# Reading an antibody interface on PPT2, replacement by replacement

The surface covered by this antibody Fv is a largely helical patch on human lysosomal thioesterase PPT2. It combines exposed aromatic and aliphatic side chains with charged arginines and glutamates. All structures here are computed, so every effect on binding is a prediction rather than a measurement.

Target sequence: SYKPVIVVHGLFDSSYSFRHLLEYINETHPGTVVTVLDLFDGRESLRPLWEQVQGFREAVVPIMAKAPQGVHLICYSQGGLVCRALLSVMDDHNVDSFISLSSPQMGQYGDTDYLKWLFPTSMRSNLYRICYSPWGQEFSICNYWHDPHHDDLYLNASSFLALINGERDHPNATVWRKNFLRVGHLVLIGGPDDGVITPWQSSFFGFYDANETVLEMEEQLVYLRDSFGLKTLLARGAIVRCPMAGISHTAWHSNRTLYETCIEPWLS

Starting Fv: VH: QVQLVQSGAEVKKPGSSVKVSCKASGGTFSSYAISWVRQAPGQGLEYLGYIIPIFGTANYNEKFKGRVTITADKSTSTAYMELSSLRSEDTAVYYCARGGYDSYGYEPFDYWGQGTMVTVSS VL: DVVMTQSPLSLPVTLGQPASISCRSSQSLVYSDGNTYLYWFQQRPGQSPRRLIYKVSNRDSGVPDRFSGSGSGTDFTLKISRVEAEDVGVYYCMQGTQFPFTFGQGTKLEIK

Modelled complex:
């Protein structure tokens, strides 16, 4: 029989969005128990990410306990950050495949469709002012906002991303790295036509330098220092990169070719 | 130049709801935190919560979560606070306040509305 | 919740004399970015509150230089070097480091 699958949704999202993904899994892996977690739906997805991590942790514990052979995580968009933090804080997780489905793993520096209708110009250049404050850090978008032109503010003010990336000192960093390294495979999925994740290479741990030139994962300081285990996982052959063009942000969980190519092989 | 103008005083019965408005003029609205603070007669200030209108959702003091709803209408530059299941203890002046920026970043409570008296009497 | 404790709660002062208001927090107000989000407000009789001091010691525009703020960690002080008649009112400290943000009880300043 197949390992259970746990699905974690993204910003302004809900469990209904994954109905097609559930159909694909049922067709290729019949009998697989799939749980799409129905927490922090819609506007609740703007709650602080550490609050979301705690809530999702409580939900996954009984599922993992019933499956001593292991589970798989499929984590979409903002949900991929929740899942990565979850894997860092849980010393007893039994996750085999962590499938990160177009997630802003190194942060976000771009106007989303949500922001564009308010401020079609200059919004990304100004959001740092509120995000890098205690008022802004109470909202999930600000927890992973990463302004490459104000990196000093990001490093000091981020209550979430800078910590789980090991970009700011934290007493739990060594334990978080050890816990994250217990994952069997890290499957990174994303693509240039996503339209929301900015830069789209954030889904592969790439990000902008100060000139907005994208540096790939292996050029990132967090990789080079192996701050949370990326270099170790790559050396172990545990990182799978599955880029796919032609898929918009809302279509990753409803594209059959994407599923068959990037997800299906990892649902043992 | 920035002004916050609140709706007028209200008298309410216990168990009902009140919705106070706060209209901003003379500046940008959407990227600032709009906070709600109340002051019972002869008492100190009590924080209810805030909204950053571009995010479209509010952060609530847990003491009031479940009874308070804070919203914003970006097209009219107006924030709202609605308090339900009113009790006599909710009698207070309700203030809205907006932050501002300096050279170091964002600072809260730069501008205050004139206050809205809400009286809850049986 | 971070508890903010002011003293004194009532402060009668002679015109022209200095005044000092203490504010103590139940835990450090230093945020992860190194800033201390401690604020002082003045509420004159019948008026809305007005911010005087932000981030411990920075005076807002239009606030007279006779007002000053100081302190660190958990202990903070608002000082008025020479009290004037217009300074009558209630003074509040507030912390903005940890949600929910909280106010002190207030200090009522009166002229003797």
């Amino acid at each position: 029989s197949y390992k259970p699958v746990i699905v974690v949704h993204g910003l302004f999202d809900s469990s209904y969005s994954f109905r097609h993904l559930l159909e694909y899994i049922n067709e290729t892996h019949p009998g697989t128990v799939v749980t799409v977690l129905d927490l922090f739906d819609g506007r609740e997805s703007l709650r602080p990410l550490w609050e979301q991590v705690q809530g999702f942790r409580e939900a996954v514990v009984p599922i993992m306990a019933k499956a001593p052979q292991g589970v798989h995580l499929i984590c979409y968009s903002q949900g991929g950050l929740v899942c990565r933090a979850l894997l860092s804080v849980m010393d007893d997780h039994n996750v085999d495949s962590f499938i990160s489905l177009s997630s802003p793993q190194m942060g976000q520096y771009g106007d989303t469709d949500y922001l564009k209708w308010l401020f079609p110009t200059s919004m990304r250049s100004n959001l740092y002012r509120i995000c890098y404050s205690p008022w802004g850090q109470e909202f999930s978008i600000c927890n992973y906002w990463h302004d490459p032109h104000h990196d000093d503010l990001y490093l000091n003010a981020s209550s979430f991303l800078a910590l789980i990336n090991g970009e700011r000192d934290h007493p739990n960093a060594t334990v978080w790295r050890k816990n994250f390294l217990r994952v069997g495979h890290l499957v990174l999925i994303g693509g240039p036509d996503d339209g929301v994740i900015t830069p789209w290479q954030s889904s592969f741990f790439g990000f902008y330098d100060a000139n907005e030139t994208v540096l790939e994962m292996e050029e990132q300081l967090v990789y080079l220092r192996d701050s949370f285990g990326l270099k170790t996982l790559l050396a172990r052959g545990a990182i799978v990169r599955c880029p796919m063009a032609g898929i918009s942000h809302t279509a990753w969980h409803s594209n059959r070719t994407l599923y068959e190519t990037c997800i299906e092989p990892w649902l043992s | 130049q920035v002004q916050l103008v609140q709706s007028g005083a209200e008298v309410k019965k216990p168990g009902s709801s009140v919705k106070v408005s706060c209209k901003a003029s003379g500046g940008t609205f959407s990227s600032y935190a709009i906070s709600w603070v109340r002051q019972a007669p002869g008492q100190g200030l009590e924080y209810l919560g805030y909204i950053i209108p571009i995010f479209g959702t509010a952060n609530y003091n847990e003491k009031f979560k479940g009874r308070v709803t804070i919203t914003a209408d970006k097209s009219t530059s107006t924030a709202y606070m609605e308090l339900s299941s009113l009790r006599s203890e909710d009698t207070a002046v309700y203030y809205c306040a907006r932050g501002g920026y300096d050279s170091y970043g964002y600072e809260p409570f730069d501008y205050w509305g004139q206050g809205t008296m809400v009286t809850v009497s049986s | 919740d971070v508890v903010m404790t002011q003293s004194p709660l009532s402060l009668p002062v002679t015109l022209g004399q200095p005044a000092s208001i203490s504010c103590r927090s139940s835990q450090s107000l230093v945020y992860s970015d190194g800033n201390t989000y401690l604020y002082w407000f003045q509420q004159r009789p019948g008026q809305s509150p007005r911010r005087l001091i932000y981030k411990v010691s920075n005076r807002d525009s239009g606030v007279p230089d006779r007002f000053s703020g100081s302190g660190s960690g958990t202990d903070f002080t608002l000082k008025i070097s020479r009290v004037e008649a217009e300074d009558v009112g209630v003074y509040y400290c507030m912390q903005g480091t940890q949600f929910p943000f909280t106010f002190g009880q207030g200090t009522k300043l009166e002229i003797k």

Numbering is sequential along each chain, and binder residues are marked heavy or light. At the start, both chains surround target W135. Heavy CDR-H2 covers target I130, F139 and I141, while light CDR-L1 meets target P134 and N156. Each mutant is made from, and compared with, the best design so far, called the baseline.

## Light Y39->V and light G96->W

The predicted verdict on light Y39->V with light G96->W is detrimental. In CDR-L1, the tyrosine grazes target W135, whereas valine makes no lasting contact. In CDR-L3, tryptophan turns glycine's faint contact into packing against target S133, P134 and W135.

Contacts also shift across the interface, with heavy K74 leaving target L118. The added bulk may change how the Fv sits, but neither replacement is tested alone. Both are dropped.

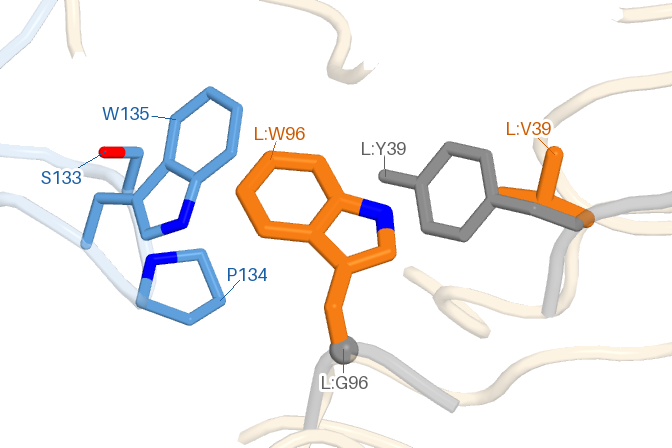
Light G96->W and light Y39->V near target S133, P134 and W135, with old side chains gray, new ones orange and target residues blue. Dashes in these pictures mark polar contacts in a single prediction; the text counts only contacts that most of the models share.

## Heavy S31->D

With heavy S31->D, predicted association is favored over the baseline. This CDR-H1 serine only brushes target I130. Aspartate rests against target M123 and forms a salt bridge with target R129. Placing a negative charge beside that arginine plausibly explains the gain, and this mutant becomes the baseline.

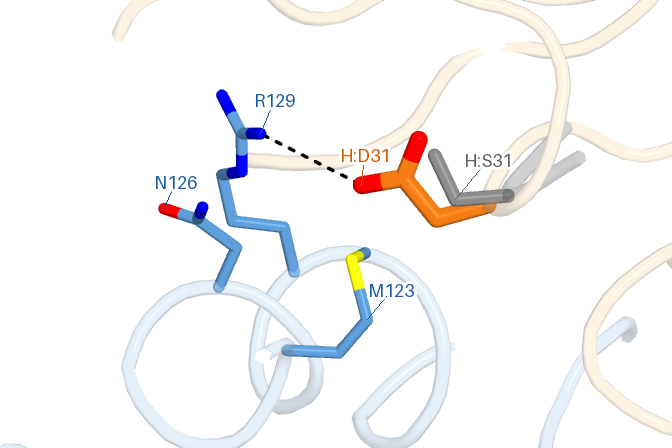
Heavy S31->D beside target M123, N126 and R129.

## Heavy F55->M

Consider heavy F55->M, which hurts predicted binding. The CDR-H2 phenylalanine lies against target F139, I141 and C142, and methionine keeps only the F139 contact. Both side chains are hydrophobic, but a slender, flexible chain probably fills this surface less well than a broad ring. Phenylalanine stays.

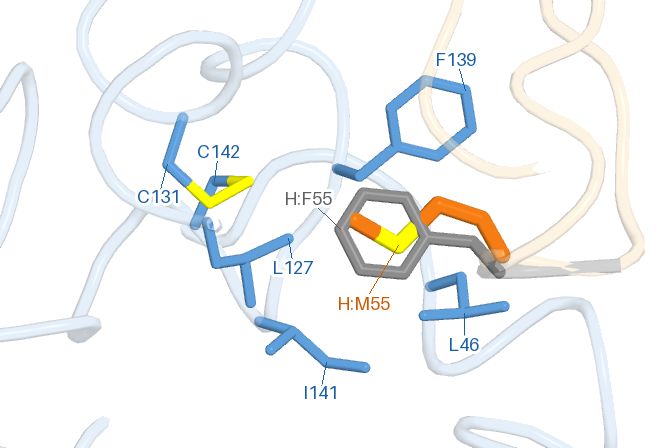
Heavy F55->M among target L127, F139, I141 and C142.

## Heavy D31->M, light Q98->K and light F99->W

Together, heavy D31->M, light Q98->K and light F99->W are computed to be inconsequential. Methionine trades the salt bridge to target R129 for packing on target N126 and L127, while still touching target M123. In CDR-L3, light position 98 has no stable contact before or after, and either ring at light position 99 lies against target E138.

New packing may offset the lost charge pair, although the individual effects cannot be separated. The baseline is unchanged.

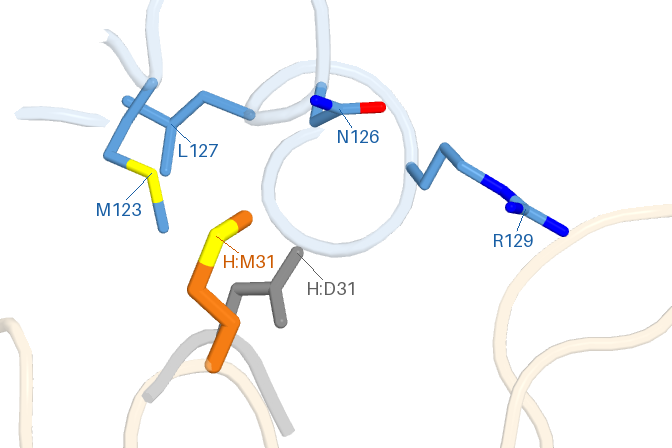
Heavy D31->M near target M123, N126, L127 and R129.

## Heavy N59->R

For the mutant carrying heavy N59->R, modelled association is on par with the baseline. The CDR-H2 asparagine hydrogen-bonds to target R47. Arginine reaches farther, forming salt bridges with target E51 and E138 and packing against target P48, E138 and F139.

However, it gives up the hydrogen bond and brings positive charge close to target R47. These costs may cancel the gains, which is why a new salt bridge must be judged with its neighbors. The replacement is not kept.

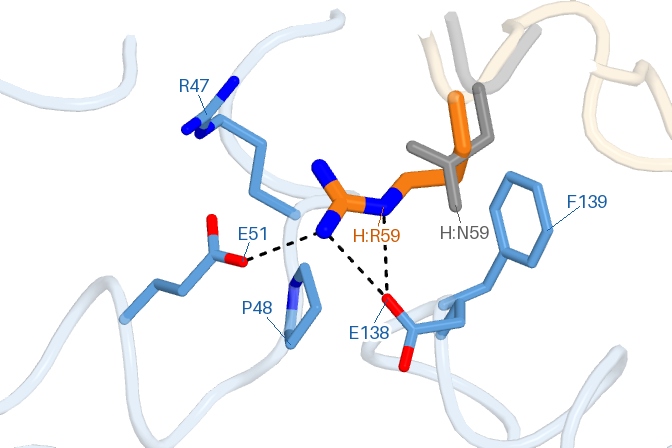
Heavy N59->R among target R47, P48, E51, E138 and F139.

## Heavy F109->M and light F99->W

Take heavy F109->M with light F99->W: the pair slightly helps predicted binding. Heavy position 109, in CDR-H3, has no consistent target contact with either side chain. The light-chain tryptophan leans on target E138 as phenylalanine does, and heavy N59 now packs there too.

A broader ring or a subtle change within the Fv could be responsible. Both replacements enter the baseline.

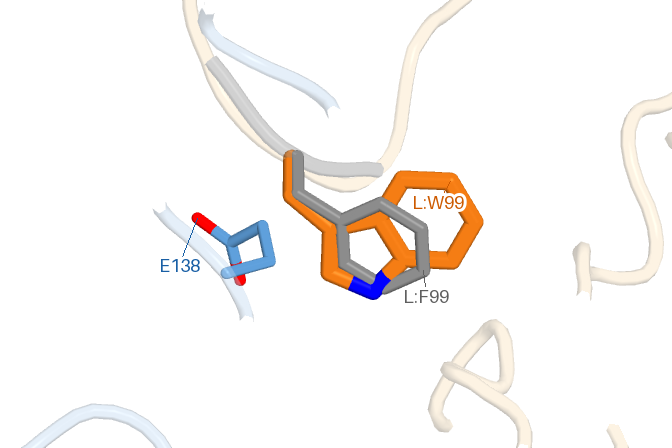
Light F99->W beside target E138.

## Heavy N59->R and heavy E62->Q

The computed effect of heavy N59->R with heavy E62->Q is negligible. Arginine exchanges hydrogen bonds to target R47 and E138 for salt bridges to target E51 and E138, again approaching the like charge of R47. Heavy framework position 62 makes no lasting contact in either form. The same electrostatic compromise seems to apply, and the baseline stands.

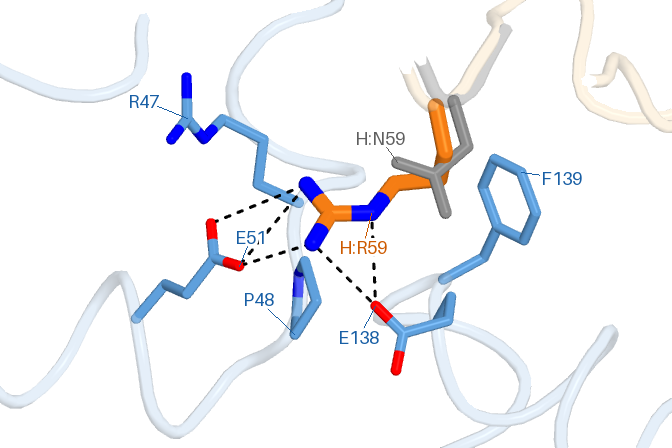
Heavy N59->R with target R47, E51 and E138.

## Heavy T57->L and heavy A58->F

With heavy T57->L and heavy A58->F, predicted association is disfavored relative to the baseline. In CDR-H2, leucine retains threonine's contacts with target L46 and F139 and adds target R43. Phenylalanine, despite its size, only skims target R47 and F139, as alanine does.

Elsewhere, heavy D31 loses its salt bridge and heavy N59 stops packing on target E138. The extra bulk may unsettle the fit, and neither replacement is retained.

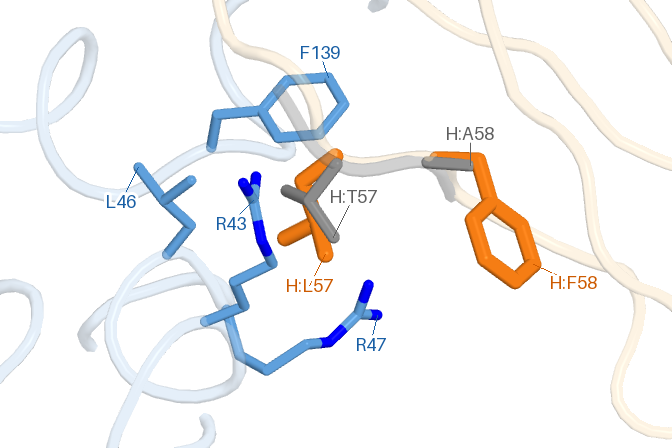
Heavy T57->L and heavy A58->F near target R43, L46, R47 and F139.

## Heavy D31->S, heavy E62->D and heavy M109->F

Now consider heavy D31->S, heavy E62->D and heavy M109->F, which together slightly weaken predicted binding. Serine loses the salt bridge to target R129 and merely brushes target M123 and I130. The other positions have no steady hold on the target before or after.

The lost charge pair is a likely contributor, given the earlier result for aspartate alone, but the accompanying replacements may also matter. The baseline holds.

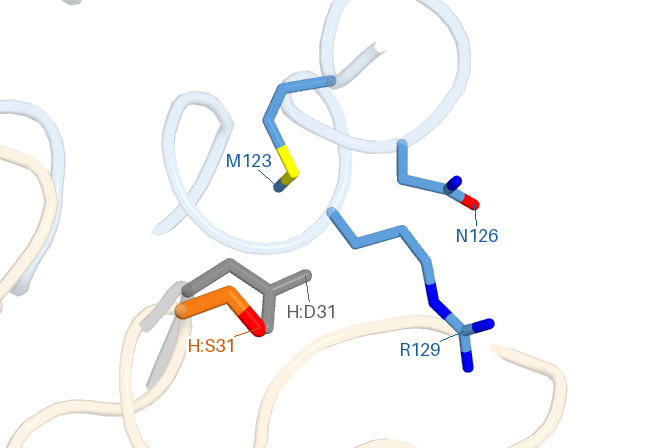
Heavy D31->S beside target M123, N126 and R129.

## Heavy T57->G, heavy N59->R, heavy G100->S and heavy Y104->T

The prediction for heavy T57->G, heavy N59->R, heavy G100->S and heavy Y104->T is neutral overall. Glycine surrenders most of the contact with target L46 and F139, while arginine pairs with target E51 and E138 near R47. Neither CDR-H3 position, heavy 100 or 104, engages the target steadily in either form.

Heavy D31 also loses its salt bridge, and heavy F55 exchanges target I141 for L127. Gains and losses appear to balance, and nothing is carried forward.

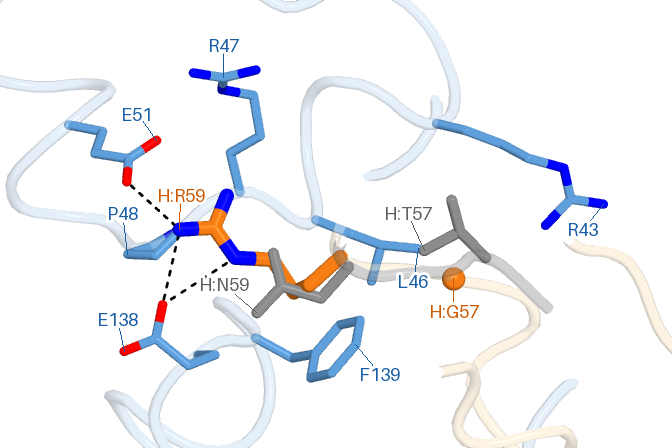
Heavy N59->R and heavy T57->G near target L46, R47, E51, E138 and F139.

## Heavy T57->G, heavy N59->R, heavy E62->Q and heavy Y104->T

For the mutant carrying heavy T57->G, heavy N59->R, heavy E62->Q and heavy Y104->T, modelled association is slightly favored over the baseline. Glycine again loosens contact with target L46 and F139, and arginine bridges to target E51 and E138. Heavy positions 62 and 104 still lack stable contacts.

This time heavy D31 keeps its salt bridge, and heavy F55 gains target L127 without losing I141. Preserving these contacts may explain the small advantage, although no single replacement can take the credit. The whole set joins the baseline.

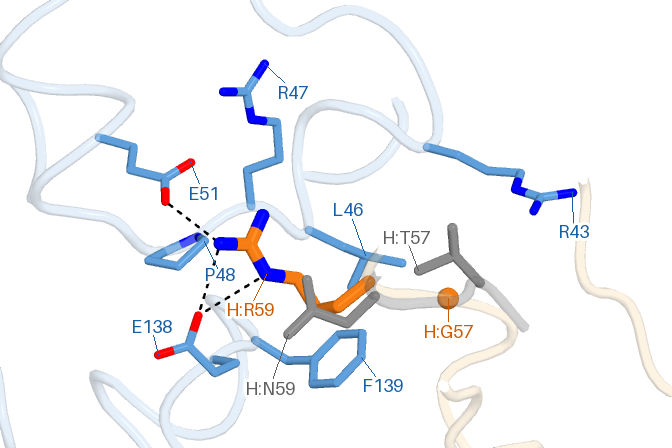
Heavy N59->R and heavy T57->G with target L46, P48, E51, E138 and F139.

## Light Y31->I

Turn to light Y31->I, which leaves predicted binding about the same. The CDR-L1 tyrosine rests on target P134, a common pairing of aromatic ring and proline, while isoleucine hardly reaches it. Heavy D31 loses its salt bridge, but light S32 gains contact with target R168 and heavy Y106 with target S133, perhaps compensating. Tyrosine stays.

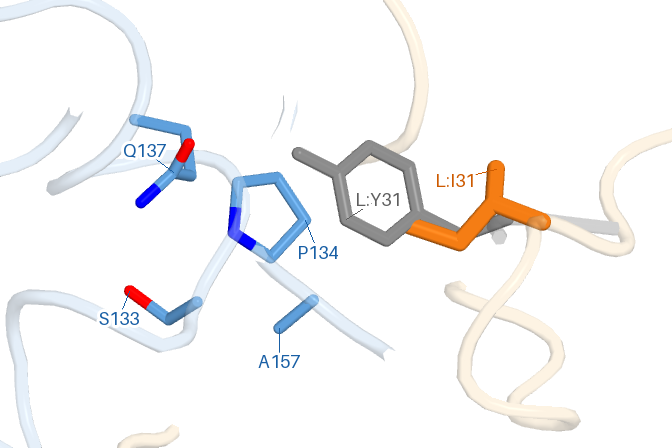
Light Y31->I near target S133, P134, Q137 and A157.

## Heavy G100->S, heavy M109->F and light Q98->K

Heavy G100->S, heavy M109->F and light Q98->K are predicted to be inconsequential as a group. None of these CDR-H3 and CDR-L3 positions touches the target consistently, with old or new side chains, which fits the flat result. The baseline is retained.

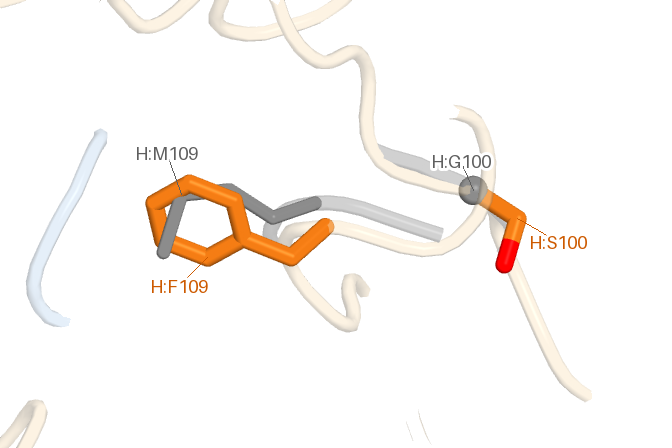
Heavy G100->S and heavy M109->F, with no target residue near enough to draw.

## Heavy Y101->Q

With heavy Y101->Q, expected association is level with the baseline. The CDR-H3 tyrosine packs against target R129 and I130. Glutamine loses I130 but keeps R129 and adds a hydrogen bond to it, while heavy D31 loses its salt bridge to the same arginine. This looks like an even exchange, and the replacement is not adopted.

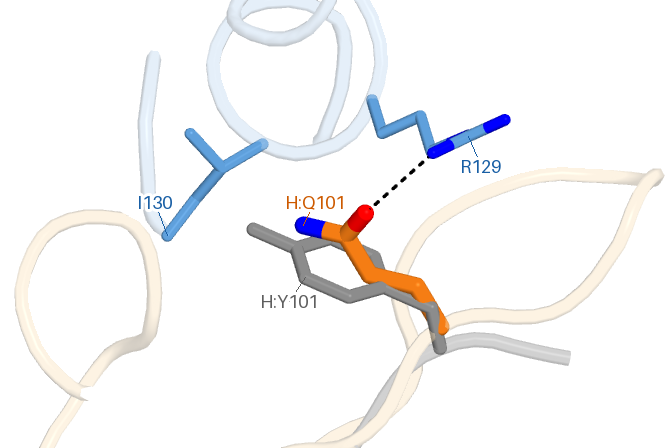
Heavy Y101->Q beside target R129 and I130.

## The resulting design and what PPT2 asks of a binder

The best design carries heavy S31->D, T57->G, N59->R, E62->Q, Y104->T and F109->M, together with light F99->W. Its predicted binding is far better than the starting design's, and its interface is modelled with confidence.

Final Fv: VH: QVQLVQSGAEVKKPGSSVKVSCKASGGTFSDYAISWVRQAPGQGLEYLGYIIPIFGGARYNQKFKGRVTITADKSTSTAYMELSSLRSEDTAVYYCARGGYDSTGYEPMDYWGQGTMVTVSS VL: DVVMTQSPLSLPVTLGQPASISCRSSQSLVYSDGNTYLYWFQQRPGQSPRRLIYKVSNRDSGVPDRFSGSGSGTDFTLKISRVEAEDVGVYYCMQGTQWPFTFGQGTKLEIK

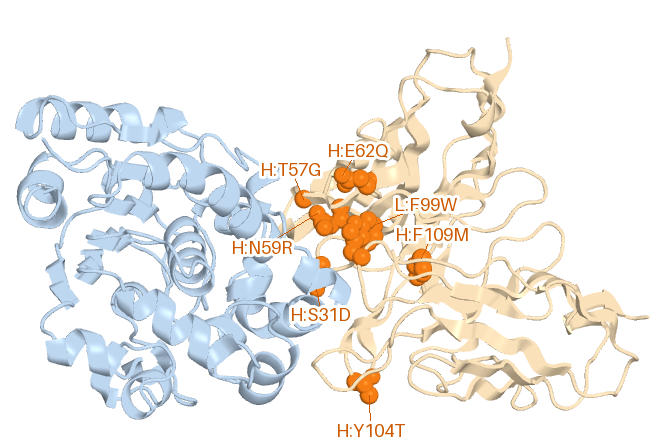
The whole final complex, with the target pale blue, the binder pale orange and side chains that differ from the start as orange spheres.

The predictions favor an aromatic, hydrophobic core. Heavy Y50, heavy P108, light Y39 and light F101 help enclose target W135, while heavy I52, I54 and F55 cover the patch around target L127, I130 and F139. At heavy position 55, phenylalanine is preferred to methionine.

Among the charges, the clearest predicted gain comes from aspartate at heavy position 31, facing target R129, although some mutants lose that salt bridge without a net penalty. Arginine at heavy position 59 reaches target E51 and E138 but sits near R47; it is neutral alone and favored only within one combination. Either phenylalanine or tryptophan at light position 99 covers target E138, while light position 31 tolerates isoleucine and heavy position 101 tolerates glutamine.

The predictions argue against enlarging heavy positions 57 and 58 together, and against pairing tryptophan at light position 96 with valine at light position 39. Both mutants add local contacts yet are predicted to bind less well, so extra packing appears worthwhile only if the surrounding fit survives.